# Minibinder variants against a Bacillaceae thioester reductase domain protein

The target was a thioester reductase (TE) domain-containing protein from Bacillaceae.

Target sequence: MNHIYFITGYPGFIATKLVSAIQTEYPSSTFYLLILKHEREIAERKLKSQPKNVHLVEGDITKHDLGLDTNTIEDLYESVTHCVHLAALYDLTVAYEPAYLCNVVGTKNVLTFLGKCPSLQRFCYFSTAYVSGDEKGLMMENDIRMPSRFRNYYEQTKHEAEVQVRNKMHELPITIIRPGIIVGDSKTGETLKFDGPYFMMQFIKRLAKFPIPYIGKTSSKIHLVPIDFIIEASVFLMHDRVGESKTYHVLSPNSPSIQEAYTLLCQELLGKKPSWTLNRKIAEQCLSISYISKWLGVPLETLSYFSHDATYDTSQLLQDLDGSGIECRSFNEYVGAIVNYYKNNAHDKSLIRY

Starting minibinder, 93 residues: GKEEKKIAIRFAAFLFRMAIKPDEKNMLKALEEWLEDVLEDIEEEEDDSDEIDADEISEKFKKALRKHGVDPDSPHAKKLADNIKDVLEELNQ

In silico complex, binder last:
Amino acid sequence: MNHIYFITGYPGFIATKLVSAIQTEYPSSTFYLLILKHEREIAERKLKSQPKNVHLVEGDITKHDLGLDTNTIEDLYESVTHCVHLAALYDLTVAYEPAYLCNVVGTKNVLTFLGKCPSLQRFCYFSTAYVSGDEKGLMMENDIRMPSRFRNYYEQTKHEAEVQVRNKMHELPITIIRPGIIVGDSKTGETLKFDGPYFMMQFIKRLAKFPIPYIGKTSSKIHLVPIDFIIEASVFLMHDRVGESKTYHVLSPNSPSIQEAYTLLCQELLGKKPSWTLNRKIAEQCLSISYISKWLGVPLETLSYFSHDATYDTSQLLQDLDGSGIECRSFNEYVGAIVNYYKNNAHDKSLIRY
Amino acid sequence: GKEEKKIAIRFAAFLFRMAIKPDEKNMLKALEEWLEDVLEDIEEEEDDSDEIDADEISEKFKKALRKHGVDPDSPHAKKLADNIKDVLEELNQ
């Protein structure tokens, strides 16, 4: 079976891994990777030998017809069997207007394109678990309720975009993937960026000469997911019938508490445990001071990871992966790989995000 | 500016205090005296440089240790003094 893939978000981390995994599983597949003009050089380097069945297509999801010329988009209408929409403006400090344009308008434009693709067999949309915003308690995979508040405009516009995608689930064969907080490969630790939970390691490393504090007290969970599990689960669910018209929280079923994760990172990095607690509000005041934030290498915005009181149901994910052989390793099993990769690559400026 | 530099020094002093046991009273007194002296010197500076003189400030800590009867070369005092110098150098980066 020859599949024709149209993928947005290349050469991003997930997109790069997903293309490679699909090529392994479906070696006769053809790929059309939508890239921004300024990303062509990076994208070509990631393809190295640029296989004959992989095509880089310059466009822009925020533009009419995805920024594609008439001949190109009409050829795609006739041929595309699978679409993966990954392109988004991921920035926790982004202003609303750029986030809305990329995440909401861009997603609408992709949906409009797909409505003209008669050969479409599956649309795999990458959302986020954090469409739940600031809601507390158990979040179900099929829940898209408006939360009382979003922590930032990324979350808000991702929620708005998923609503648009869900409005098309009666018309298009859709699979929605909601990742948790993405970390590196569970075996190698490999990642393309040291952000989010990697700032915990930067903080611990900077304070290595002092007694290490916890930041505030919390029983909240941190919903980590290694990239290899995201890729394996997504490839299976977007091709198997079981995944059609489904939404999945693709994150660890056994998420640790924030304090458990932080303790494991501290033990792995330094061989010691945190020994005291720094008041959350004092930590916020310290990080608001440029000298301290720059010295620690930790932006103030990262503290939002320490205050989320939701848990995420994975019942549908586990049921539909049953028998596939695809399982998510627990954080305690792969934290060593994550920390080892971080130690060996902490000097690499292409991975550093602050 | 002077205010940001003073806040950075206070933050460093707070971290160092956490490394000193409550019964190490002479070392705590040395740290407190050192902090007061450094903050006063920064306030009296004529230039508006953001650069911290890590060598000068670290030597002031060793002097404060001696004044309060703490051998700067004893294992814990030496480690703390070395760590003060390292943090001050890192703050300049």

All structures and binding effects described here were computed, and none was measured.

## Helix 1 of the binder

The first variant carried M18A, in helix 1, and ranked far higher than the starting design. With methionine at this position, the binder could not be placed on the target with any confidence. With alanine it took up a defined pose, in which A18 lay against the target's P211 and W276. A methyl group lets a helix approach such rigid rings closely, so the long methionine side chain had probably been in the way. The M18A design became the baseline.

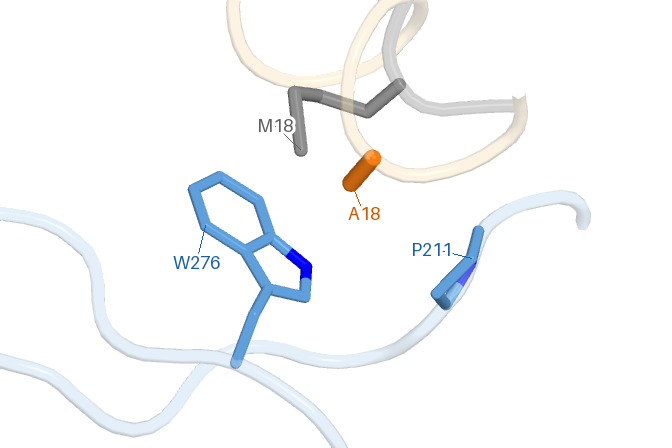
M18A beside the target's P211 and W276, with the old side chain in gray, the new one in orange and target residues in blue. These views use one predicted model apiece and draw its polar contacts as dashes; only those that persist from model to model count as bonds in the text.

F14E, one turn earlier in the helix, gave a predicted gain. F14 had touched the target's W276, L278 and I282, and the glutamate kept W276 and L278, presumably through the nonpolar stem of its side chain. The binder's F11 picked up the target's L278 while leaving I292 and W295, and the binder's A8 lost the target's Y291. These exchanges did not clearly explain the gain, although the phenyl ring may have been too bulky to sit comfortably. F14E joined M18A in the baseline.

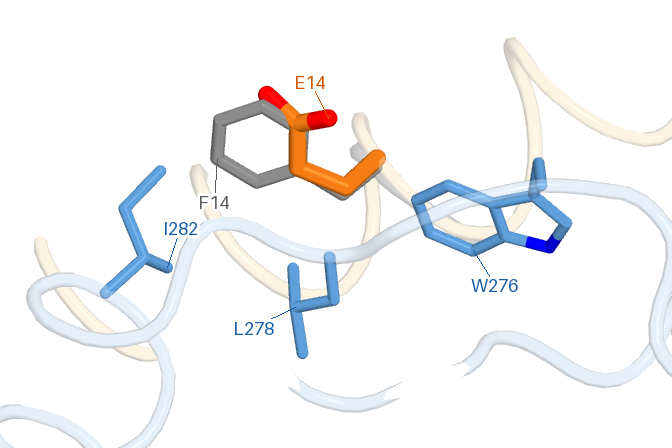
F14E with the target's W276, L278 and I282.

The next variant combined K5A with the reversal E14F, and it ranked lower. Binder position 5 only grazed the target's Y291, whether as lysine or alanine. The restored F14 regained the target's I282, the binder's F11 shifted from L278 back to W295, and the binder's N83 lost the target's K209. The loss agreed with the earlier preference for glutamate over phenylalanine, but a contribution from K5A could not be excluded. Neither mutation was kept.

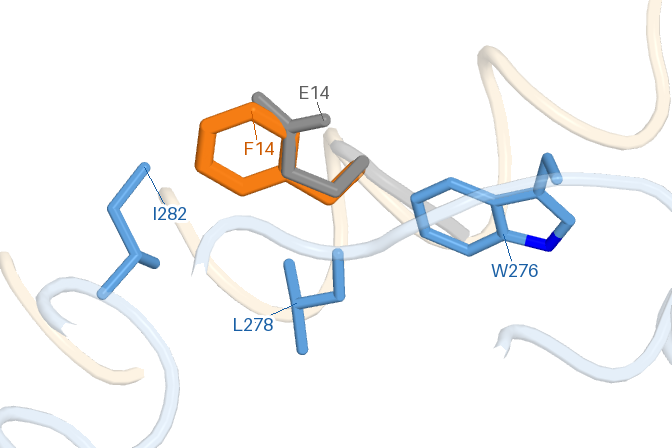
E14F with the target's W276, L278 and I282.

## Helix 4, the loop at position 52 and helix 1

Pairing I7D in helix 1 with V87I in helix 4 produced a large predicted loss. I7 had rested on the target's Q285, C286 and I289, whereas aspartate reached only I289. Binder position 87 met the target's F210 and W295 with either side chain. The likelier cause was I7D, since a short, charged group covers a largely nonpolar patch poorly and is costly to take out of water. Crowding from the extra methyl group of I87 remained possible, as neither mutation was tried alone. The baseline was unchanged.

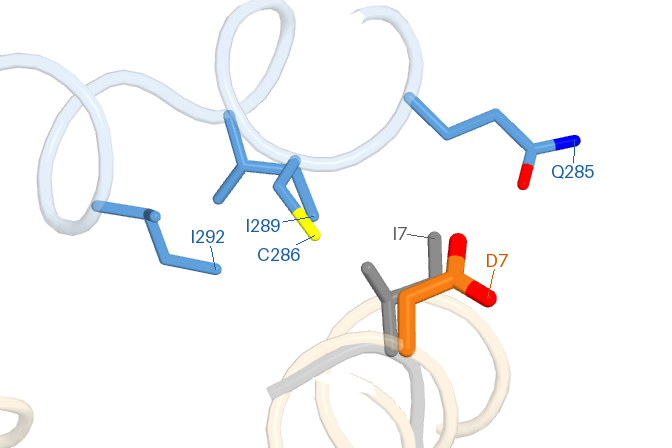
I7D with the target's Q285, C286, I289 and I292.

L91F, in helix 4, was predicted to be tolerated, ranking about level with the baseline. Leucine had fitted against Y291, I292 and W295 on a target helix, and phenylalanine kept Y291 and W295 but lost I292. A hydrophobic ring is a reasonable partner for these aromatic residues, which may have offset the missing contact. L91 was retained.

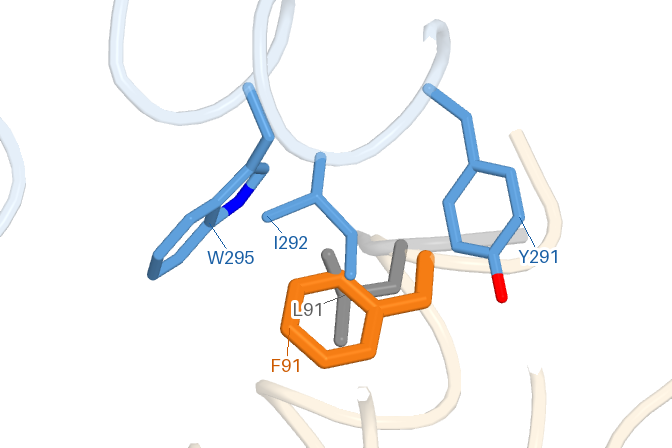
L91F with the target's Y291, I292 and W295.

A variant with F16V in helix 1 and I52F in a loop was expected to be a stronger binder than the baseline. F16 had leaned on the target's F210, which the smaller valine only brushed. I52 had made no consistent contact, while F52 just reached the target's Y291. The binder's F11 also gained the target's L207. Since both new side chains met the target so lightly, the benefit may have been indirect, perhaps through a better seating of helix 1. It could not be assigned to either mutation alone, and both were carried forward with M18A and F14E.

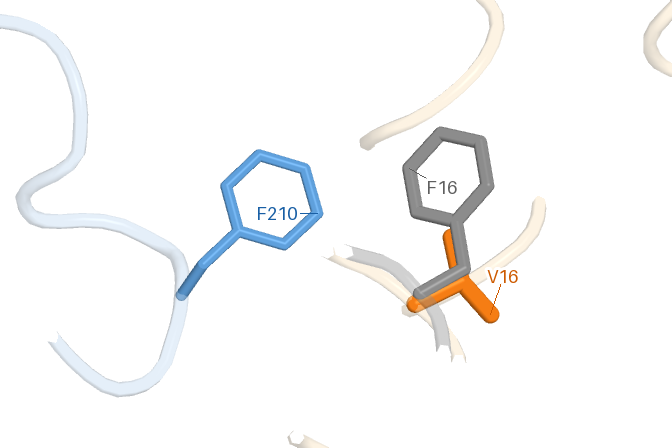
F16V with the target's F210.

Together, A19Y in helix 1 and E90F in helix 4 were predicted to be severely damaging. A19 had touched only the target's P211, and tyrosine added F210 and a hydrogen bond to the backbone of K209. F90 stayed against the target's W295 but could not make the hydrogen bond that glutamate had made to it. Elsewhere in the binder, F11 traded the target's L207 for W295, L15 lost W276, and N83 lost K209. The large rings may have pushed the helices out of their favored fit, and the lost hydrogen bond may have added to the cost. Both mutations were dropped.

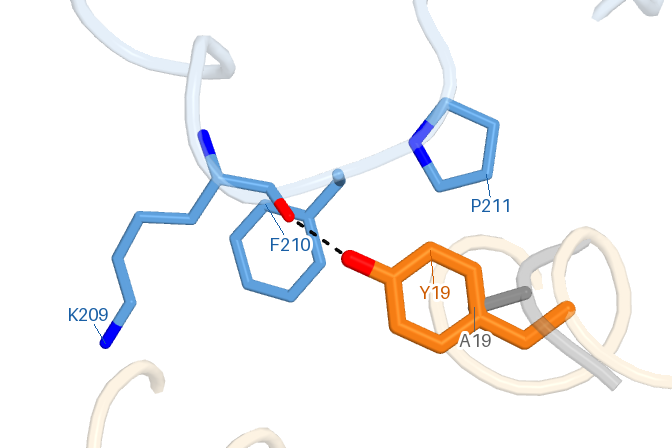
A19Y with the target's K209, F210 and P211.

A19V, made alone, ranked lower than the baseline. Valine met the target's P211 just as alanine had, so the contacts offered no explanation. Its branched side chain might have been too wide for the gap, and valine also favors a helix less than alanine does. The result suggested that tyrosine at this position had contributed to the preceding loss. A19 stayed.

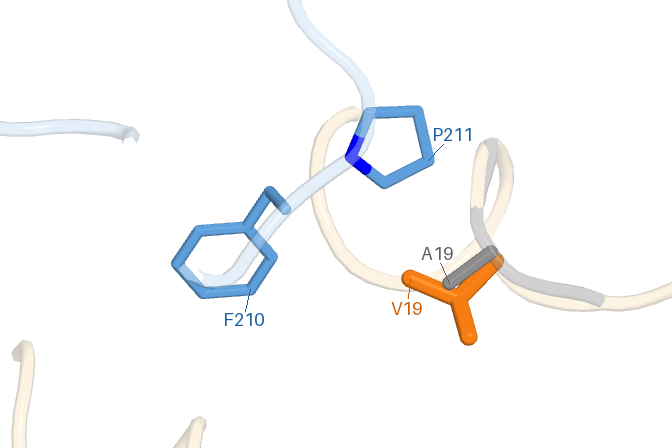
A19V with the target's F210 and P211.

## The middle of helix 1 and the end of helix 4

F11L left the ranking essentially unchanged. The binder's F11 had spanned the target's L207, L278, C286 and L296, while leucine retained only C286. That so much contact could go without a predicted loss suggested that a smaller hydrophobic side chain was enough here. The baseline kept F11.

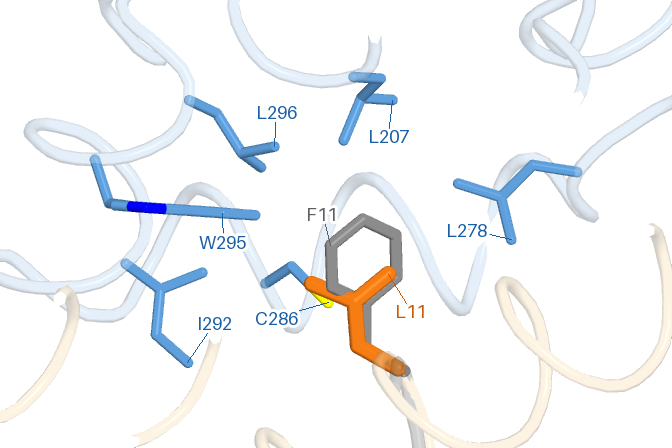
F11L with the target's L207, L278, C286, I292, W295 and L296.

E14I was also predicted to be tolerated, with no clear gain or loss. Glutamate had lain on the target's W276 and L278, whereas isoleucine touched W276 and I282, and the binder's F11 lost L207 and L278. A negative charge therefore did not appear necessary at position 14, and the contact between F11 and L278 seemed an unlikely explanation for the earlier gain from F14E. Removal of the large aromatic ring fitted the results better. E14 remained in place.

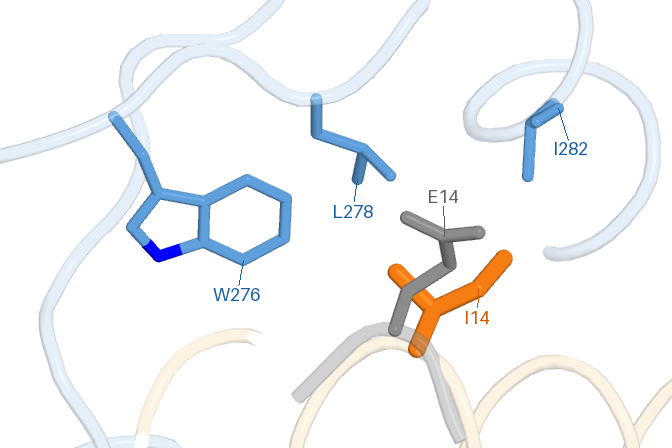
E14I with the target's W276, L278 and I282.

In helix 4, E90D ranked about the same as the baseline. Aspartate is one methylene shorter than glutamate, yet it preserved both the hydrogen bond and the packing with the target's W295. Either carboxylate could apparently serve as a partner for the tryptophan, whose ring NH is a hydrogen-bond donor. The mutation was not adopted.

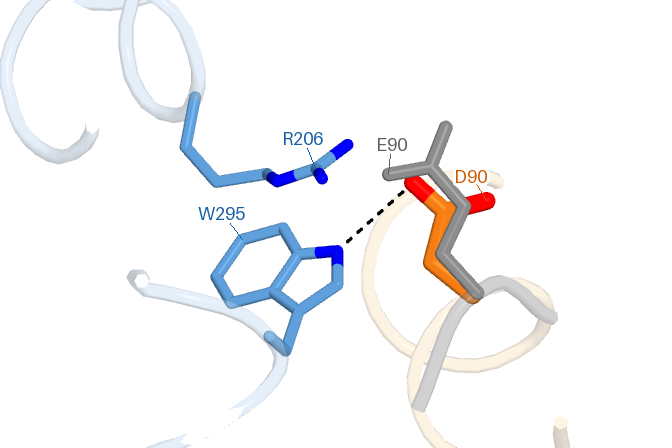
E90D with the target's R206 and W295.

Combining E14P in helix 1 with F52Y in the loop gave a variant expected to be a much weaker binder. Proline kept the target's W276 but lost L278, and Y52 gave up the faint contact that F52 had made with the target's Y291. Along helix 1, I7 lost the target's Q285, and F11 lost L207 and L278. Proline lacks the backbone NH needed for helical hydrogen bonding, so a distorted helix was a plausible cause, although its effect was not separated from that of F52Y. The baseline stood.

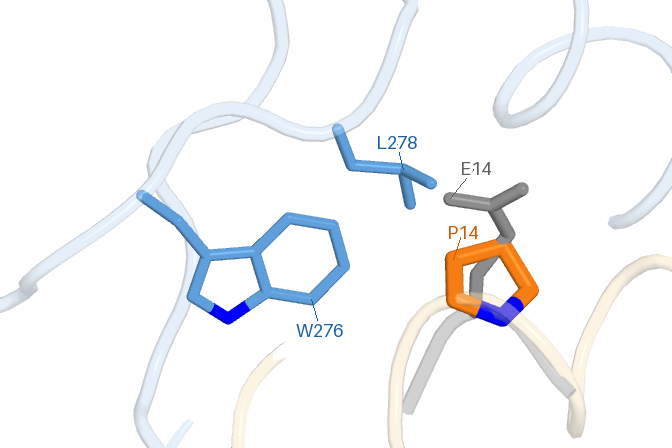
E14P with the target's W276 and L278.

L91E brought a large predicted loss. Where leucine had engaged the target's Y291, I292 and W295, glutamate held no lasting contact. The effect spread across the binder, as F11 lost the target's L207 and L278 and N83 lost K209. Taken with the tolerated L91F, this suggested that position 91 needed a hydrophobic side chain more than one exact shape, a carboxylate probably preferring water to this nonpolar surface. L91 was again retained.

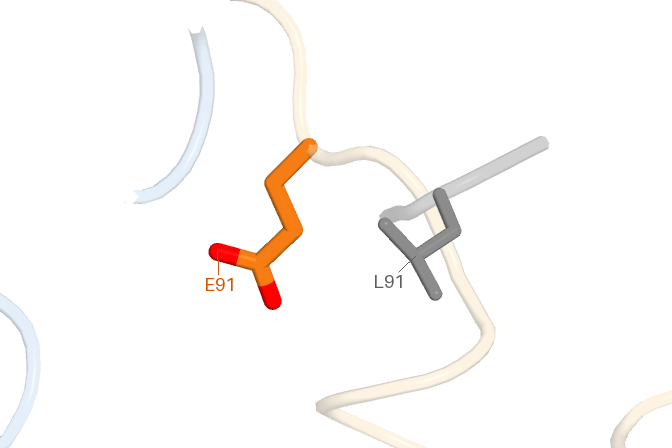
L91E, with the old binder laid onto the new pose and no target residue near enough to be drawn.

## Positions 15 and 18 of helix 1 and position 90 of helix 4

The L15F variant ranked lower than the baseline. The binder's L15 had sat among the target's L207, F210 and W276. Phenylalanine kept these and extended to P213 and L278, while the binder's F11 lost L207. The wider reach evidently did not amount to a better fit, possibly because the ring crowded a space that leucine already filled and displaced F11. L15F was set aside.

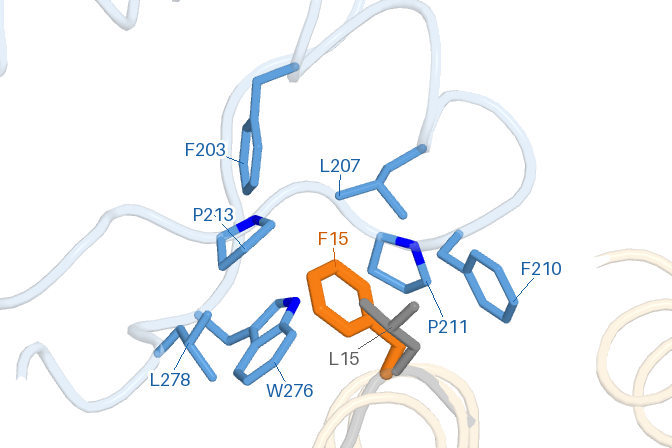
L15F with the target's F203, L207, F210, P211, P213, W276 and L278.

A18L was predicted to be highly damaging. Alanine had nestled against the target's P211 and W276, but with leucine no reliable pose emerged. This mirrored the methionine of the starting design. Both residues are hydrophobic and sit well in helices, which pointed to size as the problem. The baseline kept A18.

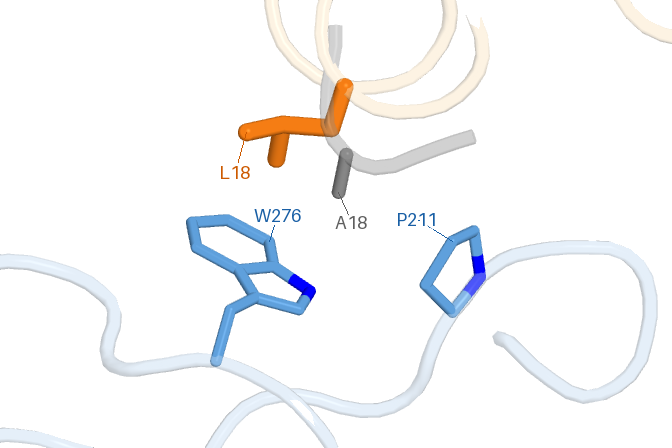
A18L with the target's P211 and W276.

A variant carrying A18V and E90W ranked far lower. V18 still touched the target's P211 and W276. W90 lay against the target's K294 and W295, but the hydrogen bond to W295 was gone. The binder's F11 moved from the target's L207 to W295, and its E14 lost L278. Crowding at position 18 would fit the methionine and leucine results, but the swap of a carboxylate for a large ring at position 90 could also have been responsible. Neither mutation was carried forward.

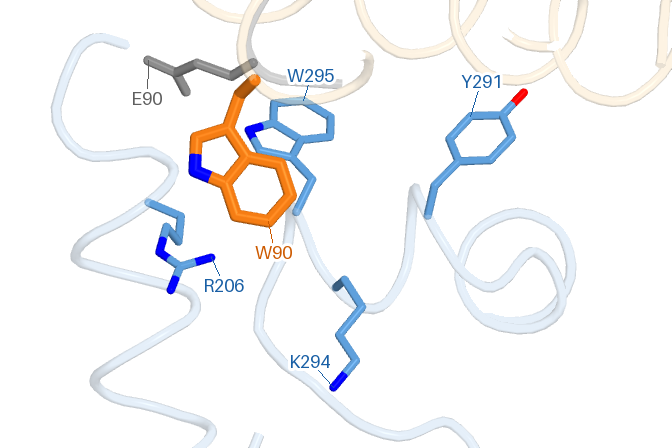
E90W with the target's R206, Y291, K294 and W295.

## The interface as a whole

The best design carried F14E, F16V, M18A and I52F. It ranked far higher than the start and had a confidently predicted interface.

Final sequence: GKEEKKIAIRFAAELVRAAIKPDEKNMLKALEEWLEDVLEDIEEEEDDSDEFDADEISEKFKKALRKHGVDPDSPHAKKLADNIKDVLEELNQ

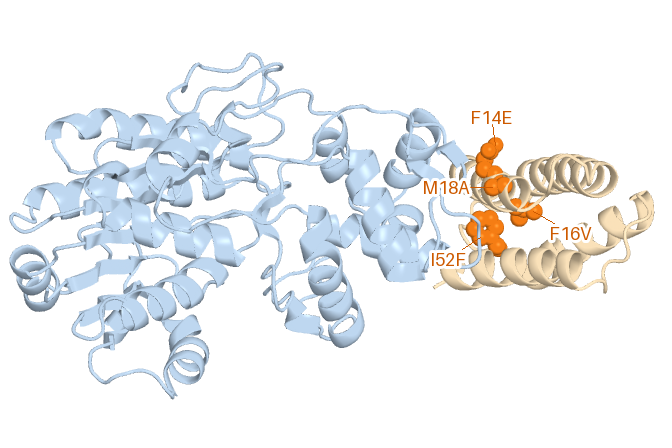
The final complex, with the target in pale blue, the binder in pale orange and the side chains that differ from the start as orange spheres.

The predictions favored a binder that covered the target's largely hydrophobic surface with helices 1 and 4. On helix 1, they favored a nonpolar I7 against the target's Q285, C286 and I289, phenylalanine or leucine at position 11, and leucine at position 15 against L207, F210 and W276. Glutamate or isoleucine suited position 14, beside the target's W276. Alanine was preferred at positions 18 and 19, facing the target's P211, and most emphatically at 18.

On helix 4, the predictions favored leucine or phenylalanine at position 91, against the target's Y291 and W295, and accepted either acidic residue at position 90 as a hydrogen-bond partner for W295. The binder's V87 covered F210 and W295. Other modelled contacts were never probed by mutation: the binder's D86 formed a salt bridge with the target's K209, N83 met K209 and F210, E4 met I289, and D50 met Y291.

The predictions argued against side chains larger than alanine at binder positions 18 and 19, phenylalanine at 14 or 15, and a negative charge at 91. Aspartate at 7, proline at 14 and aromatic residues at 90 also looked unfavorable, though each was seen only alongside another mutation. Overall, close-fitting side chains of modest size were favored over bulkier ones that merely touched more of the target.